How do you get a grip on a helical surface where acidic side chains sit beside small, mostly nonpolar ones? A carboxylate is costly to bury without a partner, and an alanine offers very little to hold. That is the problem posed by our target, an acyl carrier protein from Streptomyces, and our binder is a nanobody.

Here is the target: MATTASHLIEILSHKFDLGDHITPTTPFTDLDLDSLVLVELAVILSRTYGVPVDESELAEAGTVDEVVALLATKRTAAA

And here is the starting binder: EVQLVESGGGLVQAGGSLRLSCVASGIDVSTNVLAWYRQPPGNERDWVATILTSGPLYADSVKGRFTVSRDNAKNTLYLQMNSLEPEDTATYYCWDPTNRIWGQGTLVTVSS

Predicted structure:
Amino acid sequence: MATTASHLIEILSHKFDLGDHITPTTPFTDLDLDSLVLVELAVILSRTYGVPVDESELAEAGTVDEVVALLATKRTAAA
Amino acid sequence: EVQLVESGGGLVQAGGSLRLSCVASGIDVSTNVLAWYRQPPGNERDWVATILTSGPLYADSVKGRFTVSRDNAKNTLYLQMNSLEPEDTATYYCWDPTNRIWGQGTLVTVSS
Repeated sequence: MATTASHLIEILSHKFDLGDHITPTTPFTDLDLDSLVLVELAVILSRTYGVPVDESELAEAGTVDEVVALLATKRTAAA
Repeated sequence: EVQLVESGGGLVQAGGSLRLSCVASGIDVSTNVLAWYRQPPGNERDWVATILTSGPLYADSVKGRFTVSRDNAKNTLYLQMNSLEPEDTATYYCWDPTNRIWGQGTLVTVSS
């Protein structure tokens, strides 16, 4: 959970250059994410974690913590 | 001791509706992220829906037909299934990803 959150923050801050003050609870609306960033993030997360995730799900989740929770609900195979 | 107990499954004709229940103990449904899965006969478990703190999310195959909700007084998660189709036939499971606990499942059979 914490490792996944740190990975998402790294992607947002480094790959998308969205700043160094992103926390797991920072609302995505505070980051001014455009829809192309969310689509690209969905592709990255789908490939990295092996589960289907799309832009609308990321927007609805709205924070790193909620995205991590969503991924956890979709990632049962490693049990 | 986290336990999840599903109920409400049964036989229904296509176009019909059912409401499934997942009664939880050992956790508080109001504050925990939970999910519904289903396993069609002879297939793997498929994600159906997740209820996050921010709201519910649904698989594309069930959007507009299924609704997830919580009843905090009864510590219960619901799955309202409308406009059921034969491909919705499956055993439905409640999933707690934090504790990695499944319920035992409830069978839904949708006949044509």

Every structure and outcome here reflects how a prediction model sees the interface, and none is a laboratory measurement. Numbering runs sequentially along each chain, not by an antibody scheme.

At the start, the binder's CDR2 lies against target E57, E60, A61, E66, A69 and L70. CDR1 touches target A69 and T73, while CDR3 and the framework gather around target A72, T73, K74 and T76. A script makes each candidate by editing the best design so far, which I call the parent sequence.

We begin with L52M. Binder L52, in CDR2, nestles among target A61, E66, A69 and L70. Were the binder to take on this edit, the predicted result would be a large loss of binding. The model cannot place this candidate reliably, so there are no new contacts to read. Perhaps branched leucine fits here in a way that longer, more flexible methionine cannot. We keep the parent sequence.

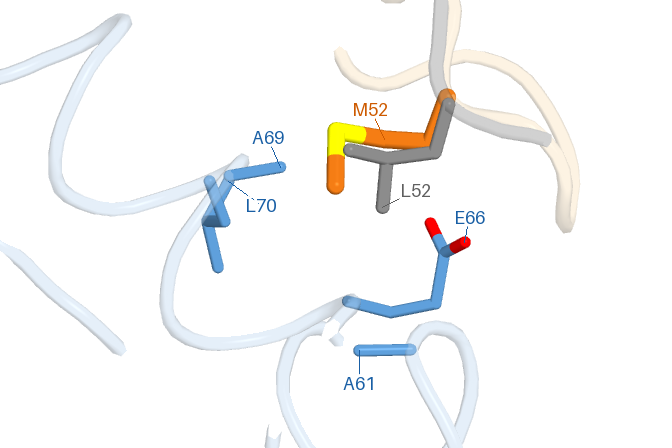
Binder edit L52M, with the old side chain in gray, the new one in orange, and target A61, E66, A69 and L70 in blue. Each close-up shows one of several predicted models, with close polar atoms joined by dashes; the text goes by what most predictions agree on, which may be fewer bonds.

Next is P97L, in CDR3, where the binder's proline rests on target A72 and T73. Once this edit is made, the binder is expected to grip more loosely than the parent sequence does, so proline stays. The new arrangement is uncertain. Proline restricts the backbone, and this version of the loop may depend on that restraint.

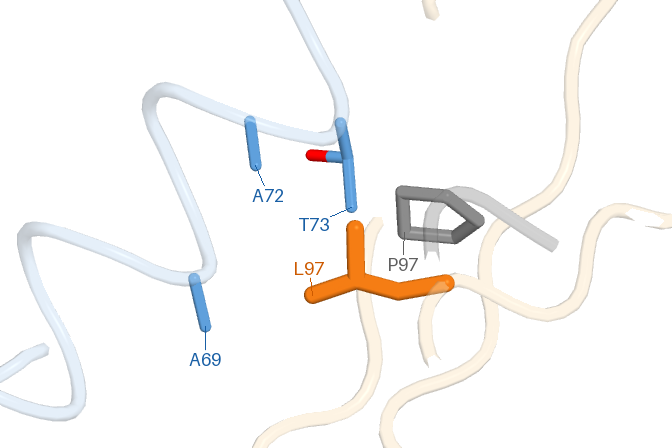
Binder edit P97L beside target A69, A72 and T73.

Now take A35N+L57Y. Binder A35 touches target T73, and binder L57 lies across target E57, E60 and L70. The computed outcome is a binder likely to be far looser than the parent sequence, and we discard it. No trustworthy pose emerges. Both edits enlarge a side chain already in contact, so crowding is plausible at either position.

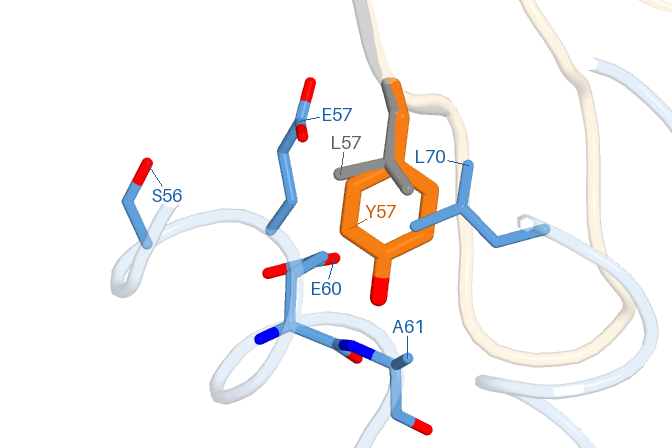
Binder edit L57Y, laid onto the parent's pose, with target S56, E57, E60, A61 and L70.

P97V puts valine in place of the binder proline that meets target A72 and T73. It is predicted to weaken binding greatly, and is dropped. With no dependable structure, I can only suggest that a side chain branching next to the backbone favors a different loop shape.

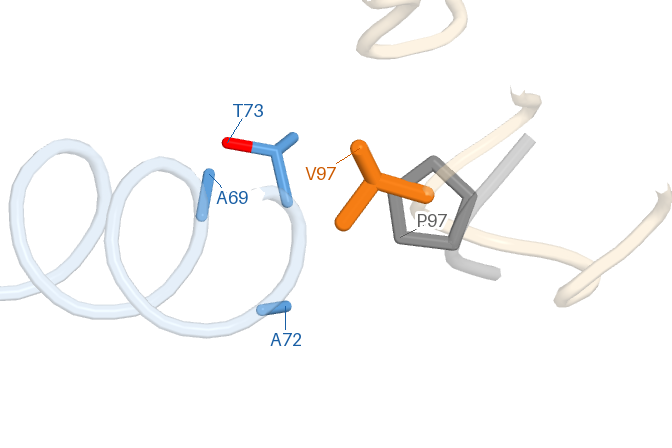
Binder edit P97V, overlaid on the parent's pose, near target A69, A72 and T73.

L52K+T53V changes two neighbors in CDR2. Binder L52 contacts target A61, E66, A69 and L70, while the backbone of binder T53 hydrogen-bonds to target E66. The expected effect on affinity is strongly detrimental, and the parent sequence stands. The model settles on no clear complex. Lysine may look attractive near a glutamate, but here it could push a charge against nonpolar side chains. The valine may share the blame.

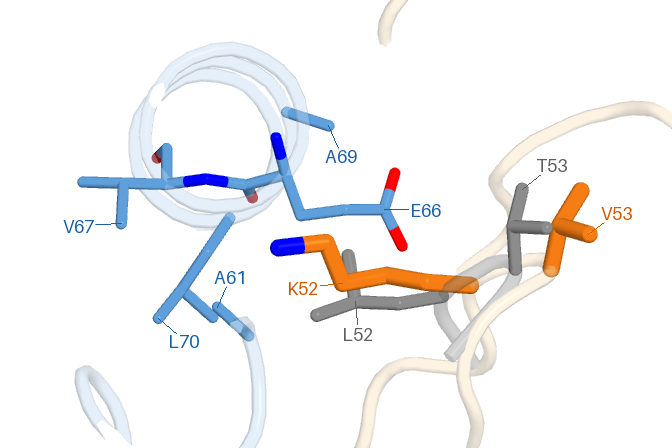
Binder edits L52K+T53V, laid onto the parent's pose, with target A61, E66, V67, A69 and L70.

Consider L57V, which shortens the binder leucine spanning target E57, E60 and L70. In this model, the edit appears to leave the binder better at binding. Valine keeps target E57 and L70 and lets go of E60, while binder W47 gains contact with target E57. A smaller hydrophobic group may let the surfaces settle together more comfortably. L57V enters the parent sequence.

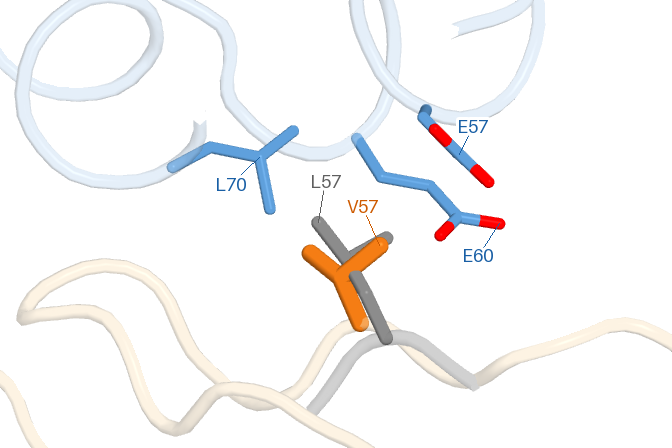
Binder edit L57V against target E57, E60 and L70.

L52H+T53H replaces the binder leucine among target A61, E66, A69 and L70, and the threonine whose backbone bonds to target E66. Were the binder to take on both, the modelled result would be much weaker binding, so neither is kept. The candidate's placement is unresolved. Two rigid, polar rings may be hard to accommodate where the loop runs so close to the target.

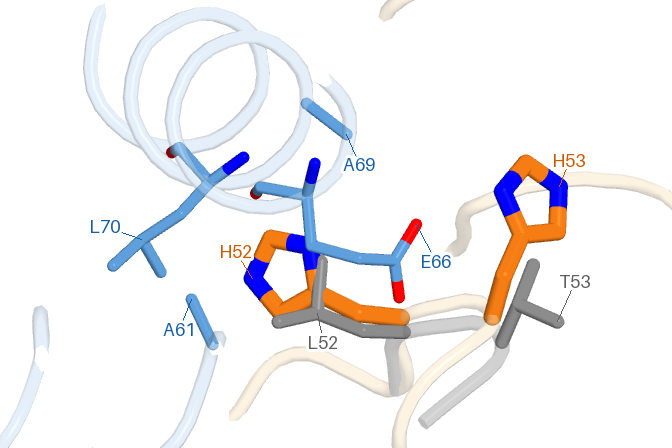
Binder edits L52H+T53H, overlaid on the parent's pose, with target A61, E66, A69 and L70.

In V33D+T50S, we edit binder V33, which touches target A69, and binder T50, which leans on target L70 and T73 and hydrogen-bonds to the latter. Once these edits are made, the predicted grip is far looser than that of the parent sequence, which we retain. There is no reliable pose to inspect. Aspartate could be repelled by target D65 and E66, and serine keeps the hydroxyl but gives up a methyl group that may help it fit.

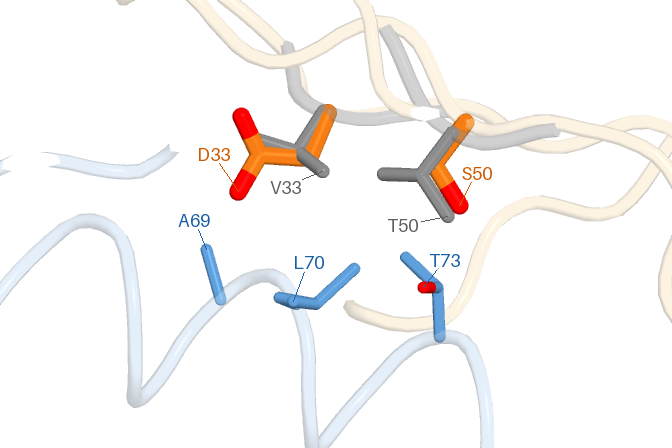
Binder edits V33D+T50S, laid onto the parent's pose, with target A69, L70 and T73.

Back in CDR3, we have P97L+R100K. Binder P97 sits on target A72 and T73, and binder R100 only grazes target A77. The computed outcome is a binder likely on par with the parent sequence. The leucine meets target A69 and A72, and the lysine finds no lasting partner. Binder Y37 gains contact with target A77 and binder T53 gains a hydrogen bond to target E66, but binder W47 loses target E57. These shifts may roughly cancel, and the parent sequence is unchanged.

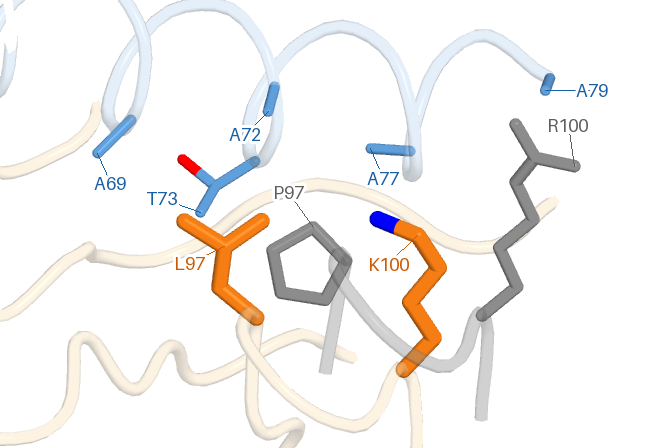
Binder edits P97L+R100K with target A69, A72, T73, A77 and A79.

V33W places tryptophan where the binder's valine touches target A69. It sharply weakens predicted binding, and we set it aside. The model offers no convincing arrangement of the two proteins. The broad, rigid indole may simply lack room against the helix.

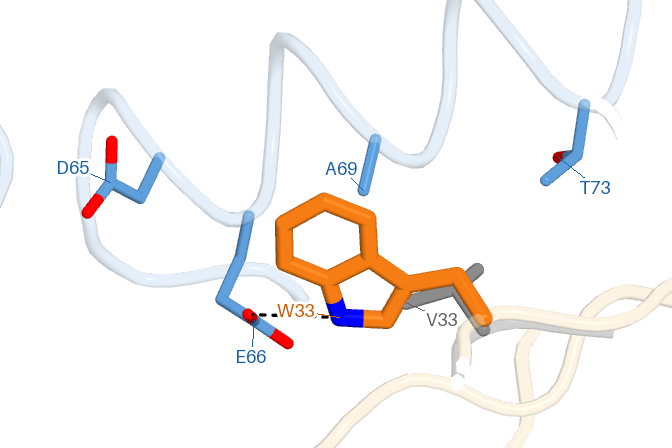
Binder edit V33W facing target D65, E66, A69 and T73.

V33R+P56A edits that same valine over target A69, along with binder P56, which just brushes target E60. The expected effect on affinity is beneficial. Arginine keeps the contact with target A69 and adds a salt bridge to target E66, while the alanine still only brushes E60. Binder V57 now reaches target E60, and binder W47 loses target E57.

Arginine suits this mixed surface, with a flexible hydrocarbon stem for the alanine and a positive tip for the carboxylate. That is a plausible source of the gain, though we cannot separate it from P56A. Both edits join the parent sequence.

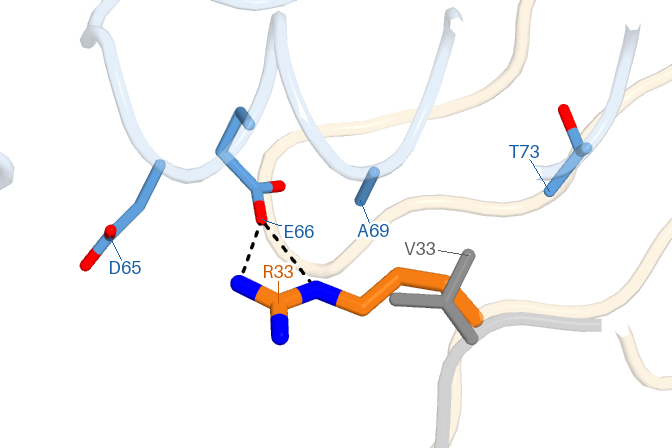
Binder edit V33R facing target D65, E66, A69 and T73.

Now R33K+T53P. Binder R33 pairs with target E66 and touches A69, and binder T53 bonds to that same glutamate through its backbone. In this model, the edits appear to leave the binder far worse at binding, and neither is carried forward. The pose is uncertain, but proline has no backbone NH to donate to a carboxylate, which could explain the loss. We cannot tell how lysine would fare alone.

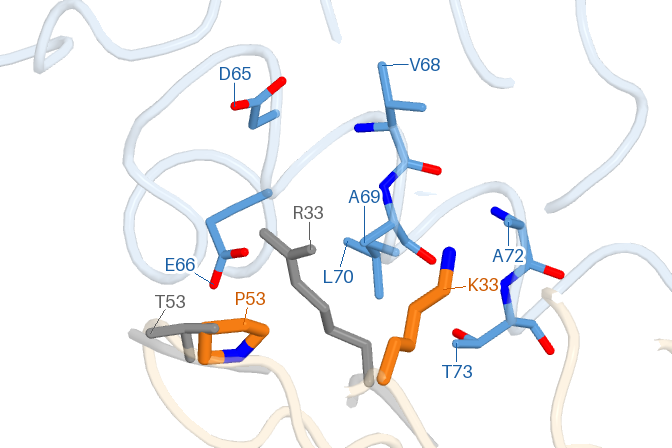
Binder edits R33K+T53P, overlaid on the parent's pose, with target residues including D65, E66, A69 and L70.

T31N+V57L changes binder T31, which has no persistent target contact, and binder V57, which touches target E57, E60 and L70. Were the binder to take on this pair, predicted binding would fall steeply, so we keep the parent sequence. No new contacts can be assigned with confidence. The result agrees with the earlier preference for valine at binder position 57, although T31N could also disturb CDR1.

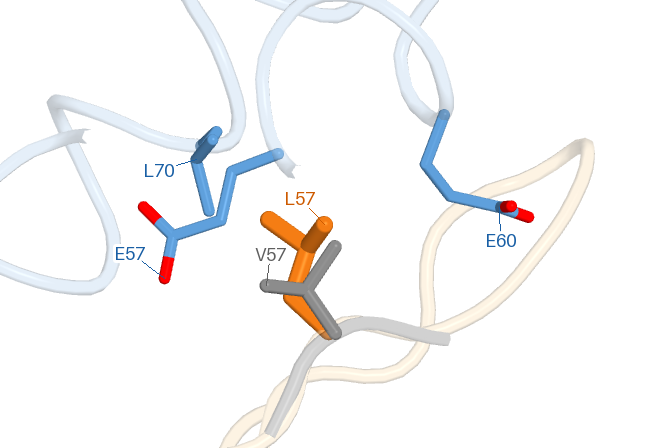
Binder edit V57L, laid onto the parent's pose, with target E57, E60 and L70.

Then comes P97L+N99T. Binder P97 lies against target A72 and T73, while binder N99 makes no consistent contact. Once these edits are made, the binder is expected to grip more tightly than the parent sequence does, and both are adopted. Leucine touches target A69, and threonine remains without a steady partner. Binder Y37 gains target A77 but loses a hydrogen bond to the backbone of target K74, and binder L52 loses target L70.

These contacts do not clearly explain the gain. P97L has now appeared in a loss, a tie and an improvement, so its value may depend on T99 or on the edits already in place.

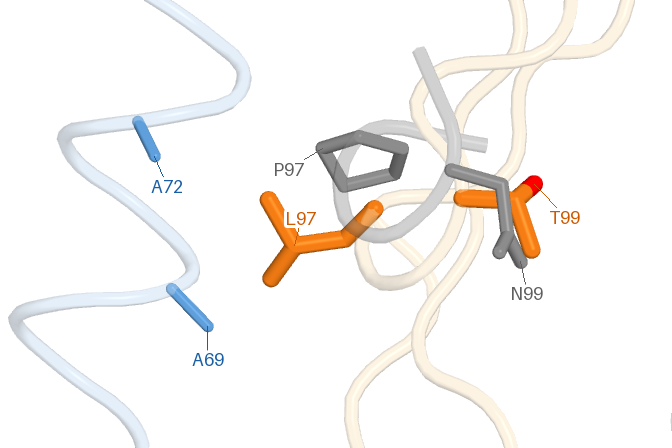
Binder edits P97L+N99T, with the old binder laid onto the new pose, beside target A69 and A72.

R33I+L97P changes two binder residues that touch target A69, the arginine also being paired with target E66. The computed outcome is a binder likely to be far looser than the parent sequence, which stays. Isoleucine keeps target A69 but cannot form the salt bridge, and proline returns to target A72 and T73. Binder Y37 loses target A77, and binder L52 loses target E66 and A69. The missing charge pair and poorer packing may both matter, and neither edit can be singled out.

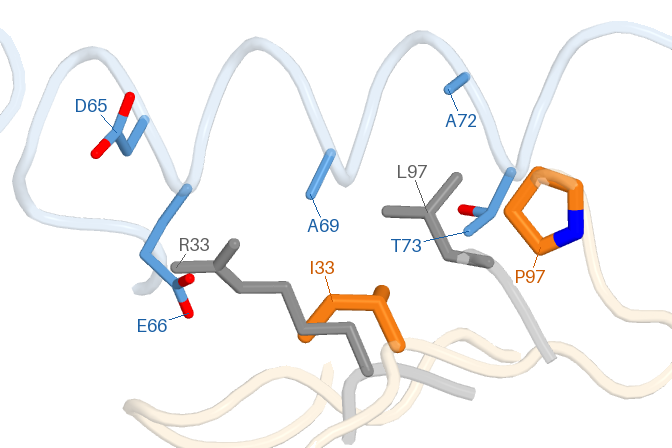
Binder edits R33I+L97P with target D65, E66, A69, A72 and T73.

R33H+S54Y replaces the binder arginine at target E66 and A69, together with binder S54, which lies against target E66 and hydrogen-bonds to it and to the backbone of target E60 and A61. The pair is predicted to weaken binding and is not kept. Histidine touches target E66 and A69, with a hydrogen bond in place of the salt bridge, while tyrosine merely skims target E60. Binder L52 trades target A69 for E60, and binder L97 gains target A72. These additions probably cannot repay the loss of the charge pair and the serine's hydrogen bonds.

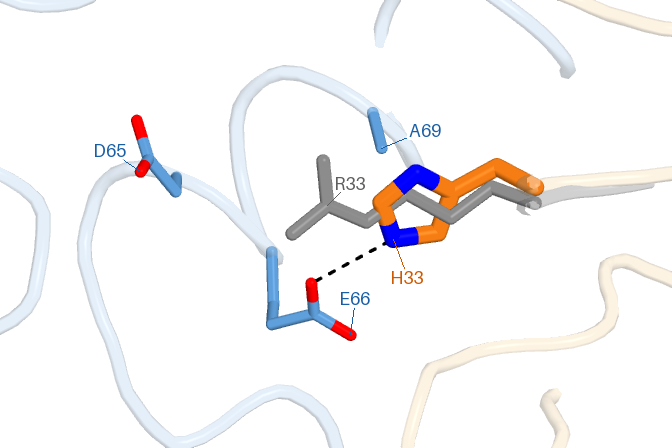
Binder edit R33H near target D65, E66 and A69.

The best design overall therefore carries V33R+P56A+L57V+P97L+N99T. It is predicted to bind far better than the starting nanobody, and the model is confident of its interface.

Here is its sequence: EVQLVESGGGLVQAGGSLRLSCVASGIDVSTNRLAWYRQPPGNERDWVATILTSGAVYADSVKGRFTVSRDNAKNTLYLQMNSLEPEDTATYYCWDLTTRIWGQGTLVTVSS

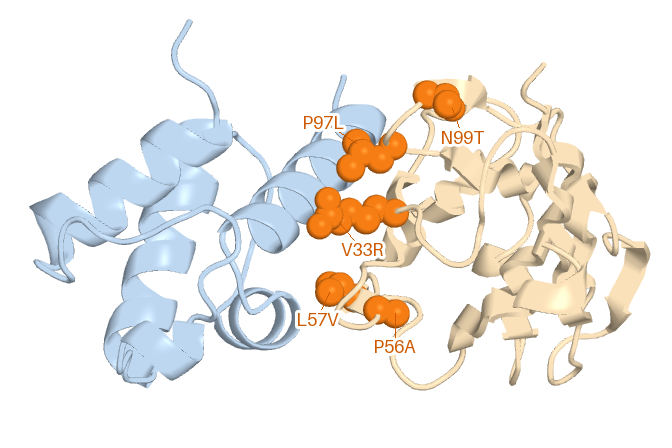
The whole final complex, with the target in pale blue, the binder in pale orange, and side chains that differ from the start as orange spheres.

So what does this target want? The predictions favor a binder that surrounds target E66 with polar partners: arginine at binder position 33, a backbone NH at 53, and a small hydrogen-bonding serine at 54. Beside them, they favor compact aliphatic side chains, with leucine at binder 52 over target A61 and A69, and valine at binder 57 against target L70. Leucine at binder 97 also covers target A69, but is favored only in the company of the other retained edits.

Farther along the helix, binder A35, Y37, W47, T50, W95 and W102 enclose the stretch around target T73 and T76 through aromatic packing and hydrogen bonds. The aromatic residues are never varied, so their role is inferred from contacts alone.

As for what to avoid, single edits argue against methionine at binder 52, tryptophan at 33 and valine at 97. Paired edits argue, less directly, against an acid at binder 33, polar or charged groups at 52, proline at 53, and bulky rings at 54 or 57. The predictions favor side chains that fit closely over the target's small nonpolar residues while giving its E66 both a countercharge and hydrogen bonds.